# Side-Chain Requirements of a Nanobody Against a DUF6942 Family Protein

A protein surface that mixes carboxylates with nonpolar side chains and exposed backbone poses a chemical problem: a binder must cover the nonpolar atoms while compensating the polar ones for the water they lose. The site studied here, on a DUF6942 family protein from Gammaproteobacteria, was such a surface. All structures and binding effects below were computed, not measured.

Target sequence: MSHLVGLGDSNFRLAIYIENRPPLDEYQNLMSLRPMQSGEISHIAQSTGNHWRKIFNVYAKLIDQLWPSAYNSWQDYRDHKLLQAGSQLALLFSKPDISVAGRIHVIAGKGYAAKLGYDIEKLSQPVVEGGKDFGVSVDQSLIVIPYLDYRQLSNAKIDLLVELIGQLTPSGQ

Starting nanobody (VHH): DVQLQESGGGLVQAGGSLRLSCAASGSDSEPYRAGWWRQAPGKEREFVARIKSDGTTRLADSVKGRFTISIDSAENTLALQMNRLKPEDTAVYYCFARAGGFYWGQGTQVTVSS

Predicted structure:
């Protein structure tokens, strides 16, 4: 079993894998997967700047489209649920462990994915506008996407990503 | 729960047209996204078209200009109009809907002969 390092719910059904960590000692020294707390996303953004604020915003926007919630907005969801206990989501700094069934793996960044052995050119690419920026492995329940940056993962690409994740989602789930 | 049933598949000559329908039943949740994927023999399932409750659509590049997707939310009927069909369009076509959960139909065969 792989040792997981990151932020989120240990009972996750979807994880995004990202190469960098927030530039704060707590996260740089993190050695396990733990849930985030209310206010923690805001603290990271205030302490490190807009880069990490945008990462969490893109994540929240994706989930808002994928699994709409009872929260009034994606911002409310981001602040009160995203990556907390019970969210069933993770943001991982360690590599994917594809041996656990029922999980969807999303690797953010073509370069990072290649370092992990998931070369986008060896994966299935959707035949649709913007699809060449994505790589899909149905057998591994894994998707390589652009980095979590609004300019690289636009709203239109988030919309496509929702469809690709749906492809991996069994009926009734 | 939502149950989906495709219809309208069959055999057609290249250049012809078919109209697929997908009827939804069960569940009190209204779909907010619905669409079609297809799977040719020996190939992975591929995206075809999707429509959202606000009427916006997305189509695969291979079908743009030939296929049109529509939905009548009052009747819970999803349609895929397929024109100028090519042998490459031969596949099992699956409808899907997202309404609280993600649901798939059982598929309908479309065969385009040359």
């Amino acid at each position: 079993m792989s040792h997981l390092v990151g932020l989120g719910d240990s009972n996750f059904r979807l994880a995004i894998y990202i190469e960098n960590r927030p530039p704060l000692d707590e996260y740089q020294n993190l050695m396990s997967l733990r849930p985030m707390q209310s206010g923690e996303i805001s603290h990271i953004a205030q302490s490190t700047g807009n880069h990490w604020r945008k990462i969490f915003n893109v994540y929240a926007k994706l989930i808002d489209q994928l699994w709409p919630s009872a929260y009034n907005s994606w911002q409310d969801y981001r602040d009160h649920k995203l990556l907390q206990a019970g969210s069933q989501l993770a943001l991982l700094f360690s590599k994917p462990d594809i041996s656990v069934a029922g999980r969807i793996h999303v690797i953010a960044g073509k370069g990072y994915a290649a370092k992990l052995g998931y070369d986008i050119e060896k994966l299935s690419q959707p035949v649709v506008e913007g699809g060449k920026d994505f790589g899909v492995s149905v057998d591994q329940s894994l998707i390589v996407i652009p980095y979590l940056d609004y300019r690289q993962l636009s709203n239109a690409k988030i919309d496509l990503l929702v469809e690709l994740i749906g492809q991996l989602t069994p009926s009734g789930q | 729960d939502v149950q989906l049933q495709e219809s309208g598949g069959g055999l057609v000559q290249a250049g012809g047209s078919l109209r697929l329908s997908c009827a939804a039943s069960g569940s009190d949740s209204e779909p907010y996204r619905a669409g079609w994927w297809r799977q040719a023999p020996g190939k992975e399932r591929e995206f075809v078209a999707r429509i959202k409750s606000d009427g916006t659509t997305r189509l695969a590049d291979s079908v743009k200009g030939r296929f049109t997707i529509s939905i009548d939310s009052a009747e819970n009927t999803l349609a895929l109009q397929m024109n100028r069909l090519k042998p490459e369009d031969t596949a099992v076509y699956y409808c899907f809907a997202r309404a609280g959960g993600f649901y798939w139909g059982q598929g309908t065969q479309v065969t385009v002969s040359s």

Numbering is sequential along each chain and follows no antibody scheme. In the starting model, the binder's CDR1 and CDR2 faced a target helix bearing D159 and E163, while CDR3 lay against the target's L66–P68 segment and C-terminal end. Each variant was built on the best design so far, termed the baseline, and compared with it.

## 1. G100E and G101D

Two CDR3 glycines were swapped for acids. G100 had no steady contact, and G101 only grazed target Q173. Predicted binding strength shrank sharply, and no reliable pose emerged. The loop may have needed glycine's flexibility or tolerated adjacent negative charges poorly.

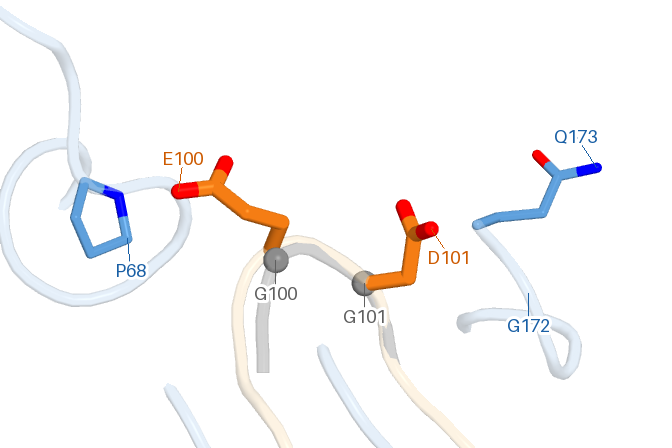
G100E and G101D are overlaid on the baseline pose near target P68, G172 and Q173, with old side chains gray, new ones orange and target residues blue. Only one of the repeated predictions is pictured each time, with dashes for its possible hydrogen bonds; the text goes by what most predictions agree on, which may be fewer bonds.

## 2. R33S and R58T

Binder R33 formed salt bridges with target D159 and E163, while binder R58 paired with D159 and lay against target V128 and L160. Judged against the baseline, these swaps conferred greatly diminished predicted binding. The variant could not be placed with confidence, plausibly because short hydroxyl side chains supply neither arginine's charge nor its reach.

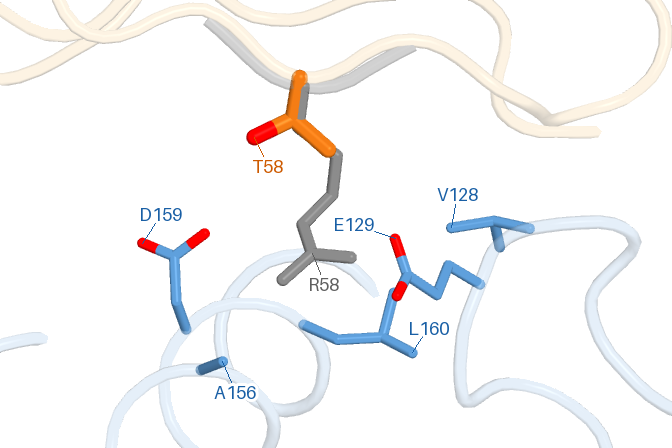
R58T is overlaid on the baseline pose beside target V128, A156, D159 and L160.

## 3. K52N and F102S

K52 in CDR2 paired with target D159. F102 in CDR3 rested on target G166 and T169, and its backbone bonded to that of target G172 and Q173. In the calculations, the swaps appeared to compromise binding severely, leaving no dependable pose. Loss of either the charge or the aromatic surface could have been responsible.

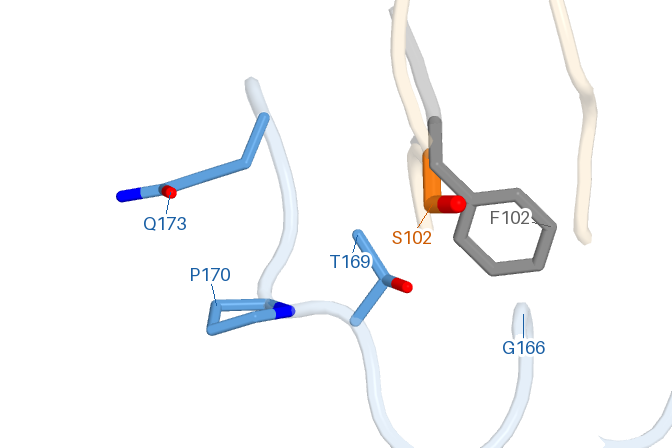
F102S is superimposed on the baseline pose near target G166, T169, P170 and Q173.

## 4. F96W and F102Y

Both swaps enlarged CDR3 rings: F96 lay against target E163, and F102 against target G166 and T169. The computed verdict was strongly destabilizing for binding, and the new contacts were unresolved. The indole may have crowded the helix, or tyrosine's hydroxyl may have lacked a partner.

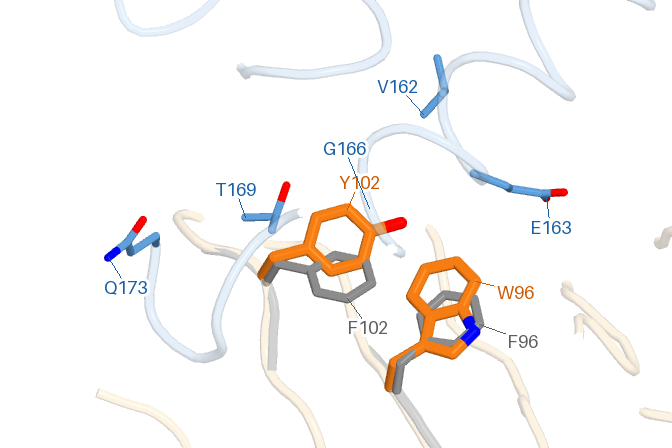
F96W and F102Y are shown with target V162, E163, G166 and T169.

## 5. R58Y and Y103L

Besides pairing with target D159, binder R58 hydrogen-bonded to the backbone of target A156. Y103 in CDR3 covered target G172. Modelled binding strength fell steeply, and no credible complex was obtained. Tyrosine offers bulk but cannot form arginine's salt bridge, and leucine may have covered the glycine less well than a flat ring.

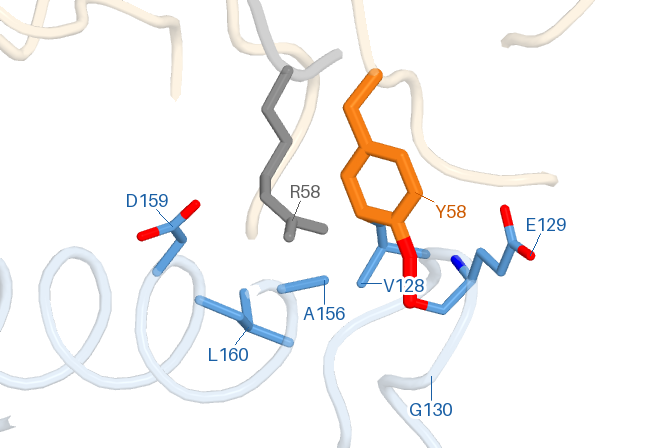
R58Y is shown with target V128, E129, A156, D159 and L160.

## 6. R50L and R98M

R50 in CDR2 bridged target D159 and E163, while R98 in CDR3 bonded to the backbone of target L66 and touched target W67. Relative to the baseline, these nonpolar swaps conferred diminished predicted binding. The pose was uncertain, but removing a positive partner from the acidic helix was a likely cost.

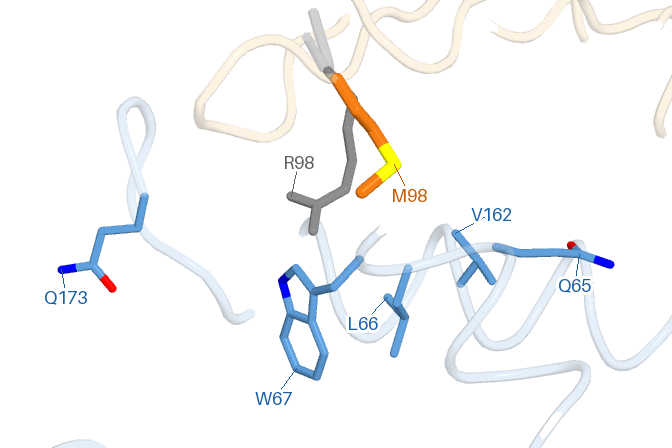
R98M is shown near target Q65, L66 and W67.

## 7. R50V and K52H

Both CDR2 residues paired with target D159, and R50 also reached target E163. The swaps appeared to weaken modelled binding greatly, and no trustworthy pose remained. Valine is uncharged and histidine mostly so at neutral pH, which probably left the carboxylates poorly compensated.

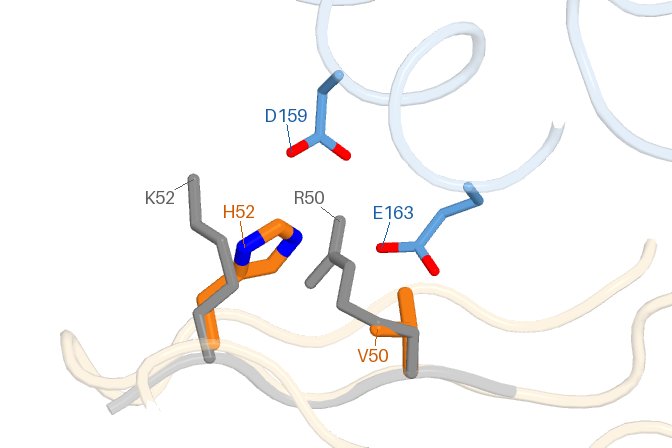
R50V and K52H are laid onto the baseline pose beside target D159 and E163.

## 8. R58I and F102T

Beta-branched residues replaced binder R58, which spanned target V128, D159 and L160, and binder F102, which covered target G166 and T169. The change was predicted to be strongly destabilizing for binding, with no well-defined pose. Isoleucine could offer packing without charge, and threonine much less surface than a ring, so either may have contributed.

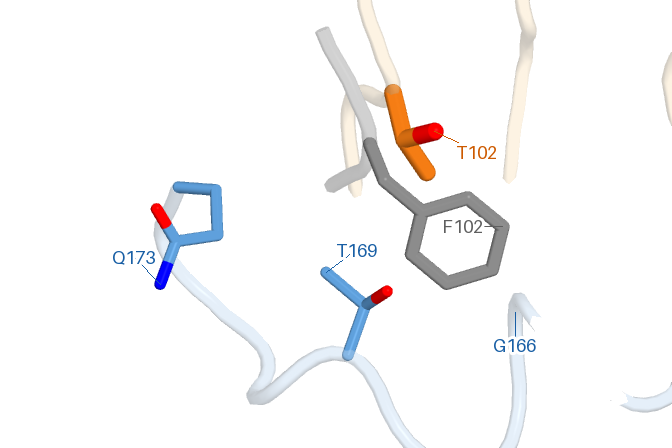
F102T is shown with target G166, T169 and Q173.

## 9. Y32S and R50I

Y32 in CDR1 leaned on target P68, and binder R50 engaged target D159 and E163. Predicted binding strength shrank, and the binder's placement became uncertain. As with leucine and valine, a nonpolar residue at position 50 presumably sacrificed useful charge pairing, although the lost ring may also have mattered.

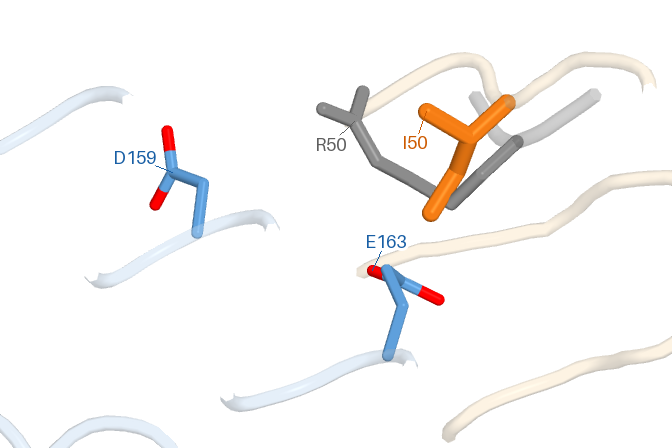
R50I is shown beside target D159 and E163.

## 10. R33Q and F96W

Binder R33 paired with target D159 and E163 and touched target V162, while binder F96 also met E163. Against the baseline, still the starting design, the swaps conferred much poorer predicted binding. No reliable contacts could be assigned. Neutral glutamine may have been an inadequate substitute, but F96W had also accompanied the loss in variant 4.

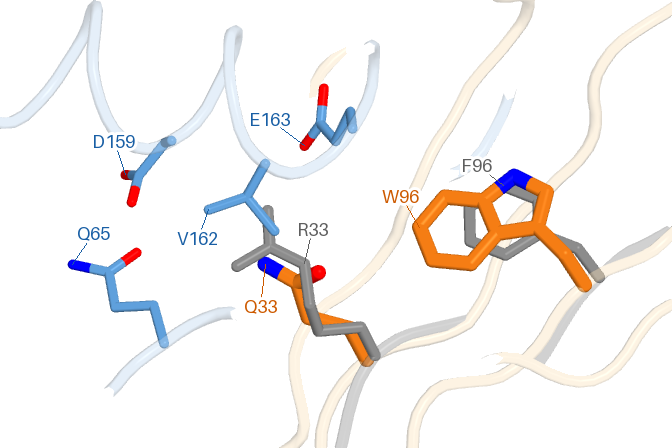
R33Q and F96W are shown with target Q65, D159, V162 and E163.

## 11. Y32H and F102W

Two binder rings were exchanged: Y32, which touched target P68, and F102, which rested on target G166 and T169. The swaps appeared to boost predicted binding greatly, and this variant became the baseline.

H32 made no steady contact. W102 kept the phenylalanine's packing and backbone bonds, extended onto target L66 and V162, and hydrogen-bonded to the L66 backbone. Binder R98 also gained bonds to the backbone of target Q65 and W67. An indole offers a broader face than a phenyl ring and adds an NH donor, which suits a nonpolar patch edged by backbone carbonyls. This was a plausible source of the gain, although neither swap was tested alone.

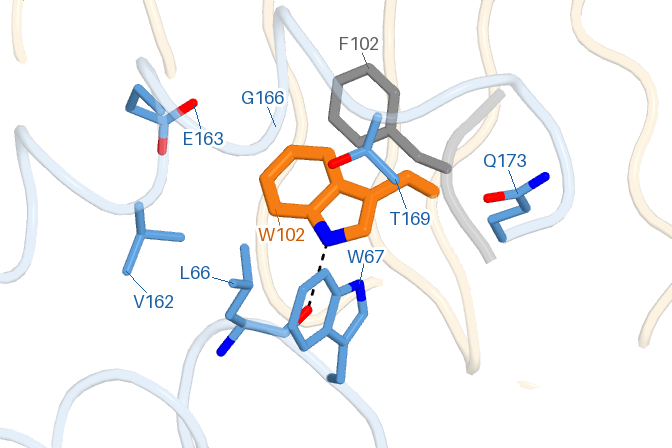
F102W is shown among target L66, W67, V162, G166 and T169.

## 12. R50Q and K52N

On the baseline carrying H32 and W102, amides replaced binder R50 and K52, the CDR2 partners of target D159 and, for R50, E163. The computed verdict was strongly destabilizing for binding, and no convincing pose was found. Hydrogen-bonding capacity apparently could not replace positive charge here, even with W102 present.

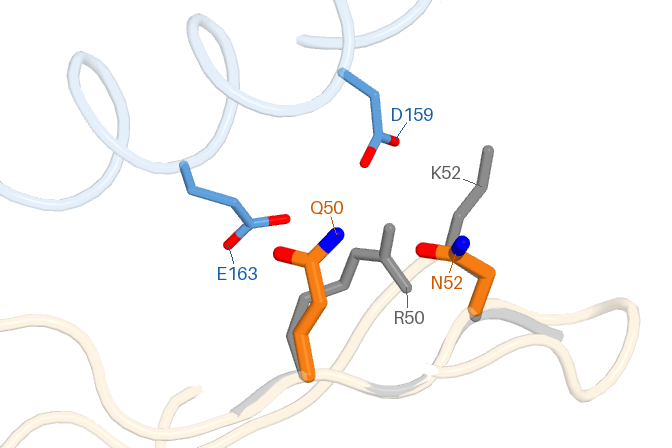
R50Q and K52N are overlaid on the baseline pose near target D159 and E163.

## 13. E30S and R98L

E30 in CDR1 had no steady contact. Binder R98 bonded to the backbone of target Q65, L66 and W67 and lay against W67 and P68. Predicted binding strength grew substantially, and both swaps were carried forward.

S30 also lacked a steady partner, L98 touched only target P68, and binder H32 now settled against that proline too. The contacts alone did not explain the gain, since hydrogen bonds were lost. Leucine may have been cheaper to desolvate than arginine, or removing E30 may have eased repulsion from an acidic site. The loss with nonpolar M98 in variant 6 could then have reflected the accompanying R50L.

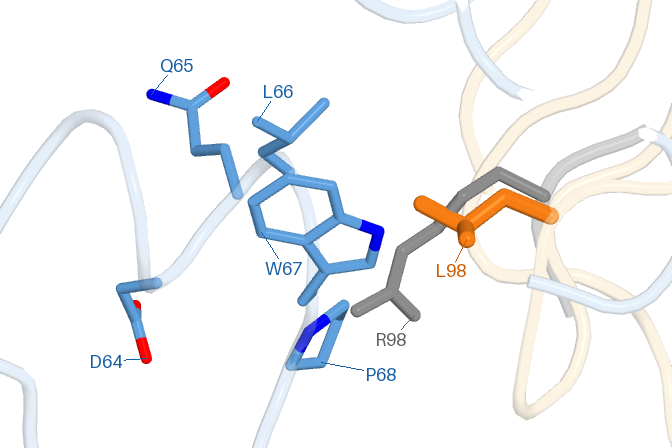
R98L is shown with target Q65, L66, W67 and P68.

## 14. G100E and G101D

The acidic CDR3 pair was applied to the new baseline, where G100 had no steady partner and G101 brushed target Q173. It conferred greatly diminished predicted binding.

Both acids only skimmed target R13 and W67. Binder H32 gained bonds to the backbone of target Q65 and L66, and binder R33 traded packing on target E163 for a bond to the D159 backbone. Framework D61 lost its hold on target V127. Loop strain or repulsion between neighboring acids may have outweighed the added bonds.

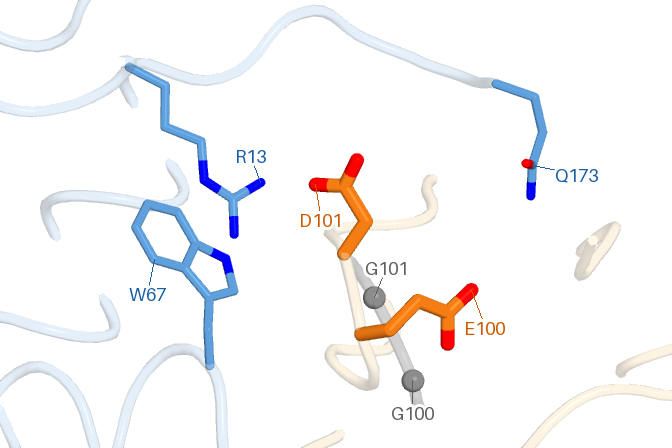
G100E and G101D are shown near target R13, W67 and Q173.

## 15. T57I and G101D

T57 in CDR2 had no steady contact, and binder G101 lightly touched target Q173. The swaps appeared about neutral for predicted binding and were not retained.

I57 remained uninvolved, whereas D101 hydrogen-bonded to target W67 and lay against target G172. Binder W102 also reached W67, while binder R33 and D61 changed contacts as in variant 14. Those shared shifts were therefore unlikely to explain that variant's large loss by themselves. Here, gains and losses may have cancelled.

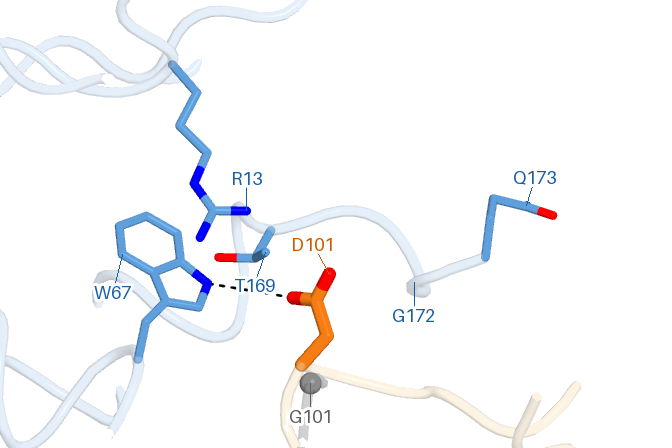
G101D is shown with target R13, W67, G172 and Q173.

## 16. S29A and G100E

Neither S29 in CDR1 nor G100 in CDR3 steadily contacted the target. The computed verdict was roughly neutral for binding, and the baseline stood. Neither new residue found a partner, and binder D61 lost its packing against target V127. Each CDR3 acid had now been tolerated without the other, albeit alongside another swap, suggesting that the penalty arose from their combination.

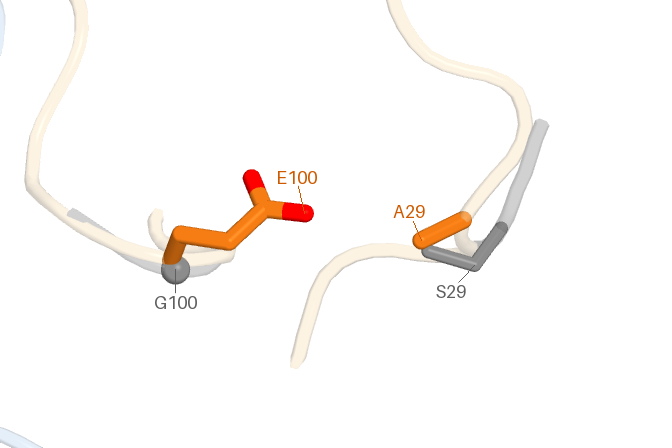
S29A and G100E are shown with no target residue near enough to draw.

## 17. S53L and T56S

S53 and T56, both in CDR2, had no lasting contact with the target. Predicted binding strength persisted at about the baseline level, and the swaps were not kept. The replacements likewise made no steady contact, which probably explained the tolerance. Binder D61 lost its backbone bond and packing with target V127 at no evident cost.

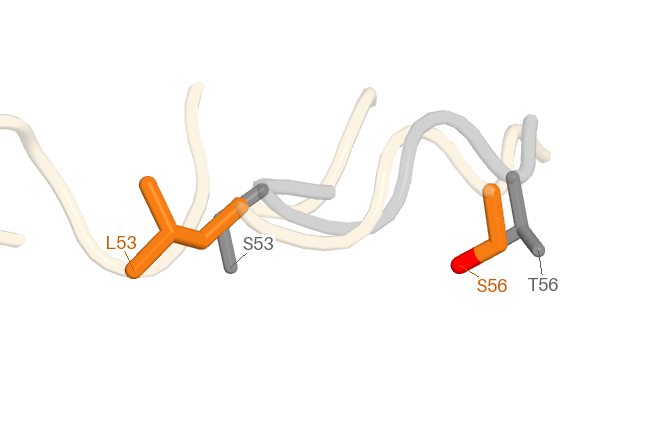
S53L and T56S are shown with no target residue within drawing range.

## The resulting design and the preferences of the site

The best design was variant 13, which carried E30S, Y32H, R98L and F102W. It was predicted to bind far better than the starting nanobody, and its interface was modelled with confidence.

Final sequence: DVQLQESGGGLVQAGGSLRLSCAASGSDSSPHRAGWWRQAPGKEREFVARIKSDGTTRLADSVKGRFTISIDSAENTLALQMNRLKPEDTAVYYCFALAGGWYWGQGTQVTVSS

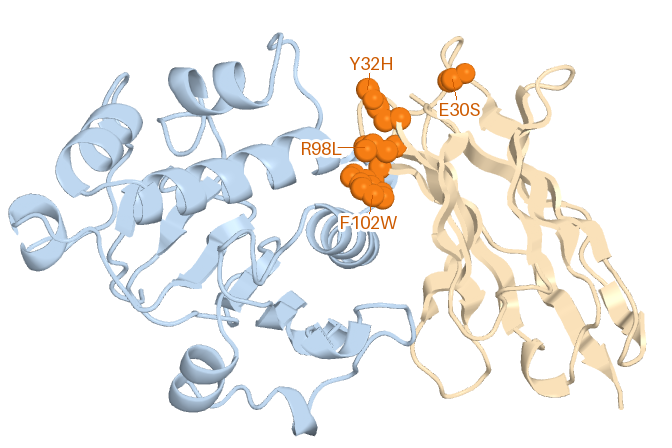
The final complex is shown with the target pale blue, the binder pale orange and the side chains changed by E30S, Y32H, R98L and F102W as orange spheres.

The predictions favored long, positively charged side chains at binder positions 33, 50, 52 and 58, gathered around target D159 and E163. Every variant that removed one of these charges fared worse, although the paired swaps left their individual weights unknown.

In CDR3, they favored tryptophan at 102, where it covered target L66, V162, G166 and T169 and bonded to the L66 backbone. Leucine at 98, which joined binder H32 against target P68, was favored together with serine at 30, so positive charge did not seem necessary everywhere. Binder Y103 covered target G172. Framework W37, F47 and W104 supplied further packing, and E44, D61 and K64 polar contacts, but these framework positions were never varied.

The predictions argued against neutralizing the basic cluster or replacing both CDR3 glycines with acids at once. Small polar residues or tyrosine at 102, tryptophan at 96 and leucine at 103 appeared only in poorer variants and warrant caution. Swaps at binder positions 29, 53, 56 and 57 seemed tolerated but brought no predicted gain.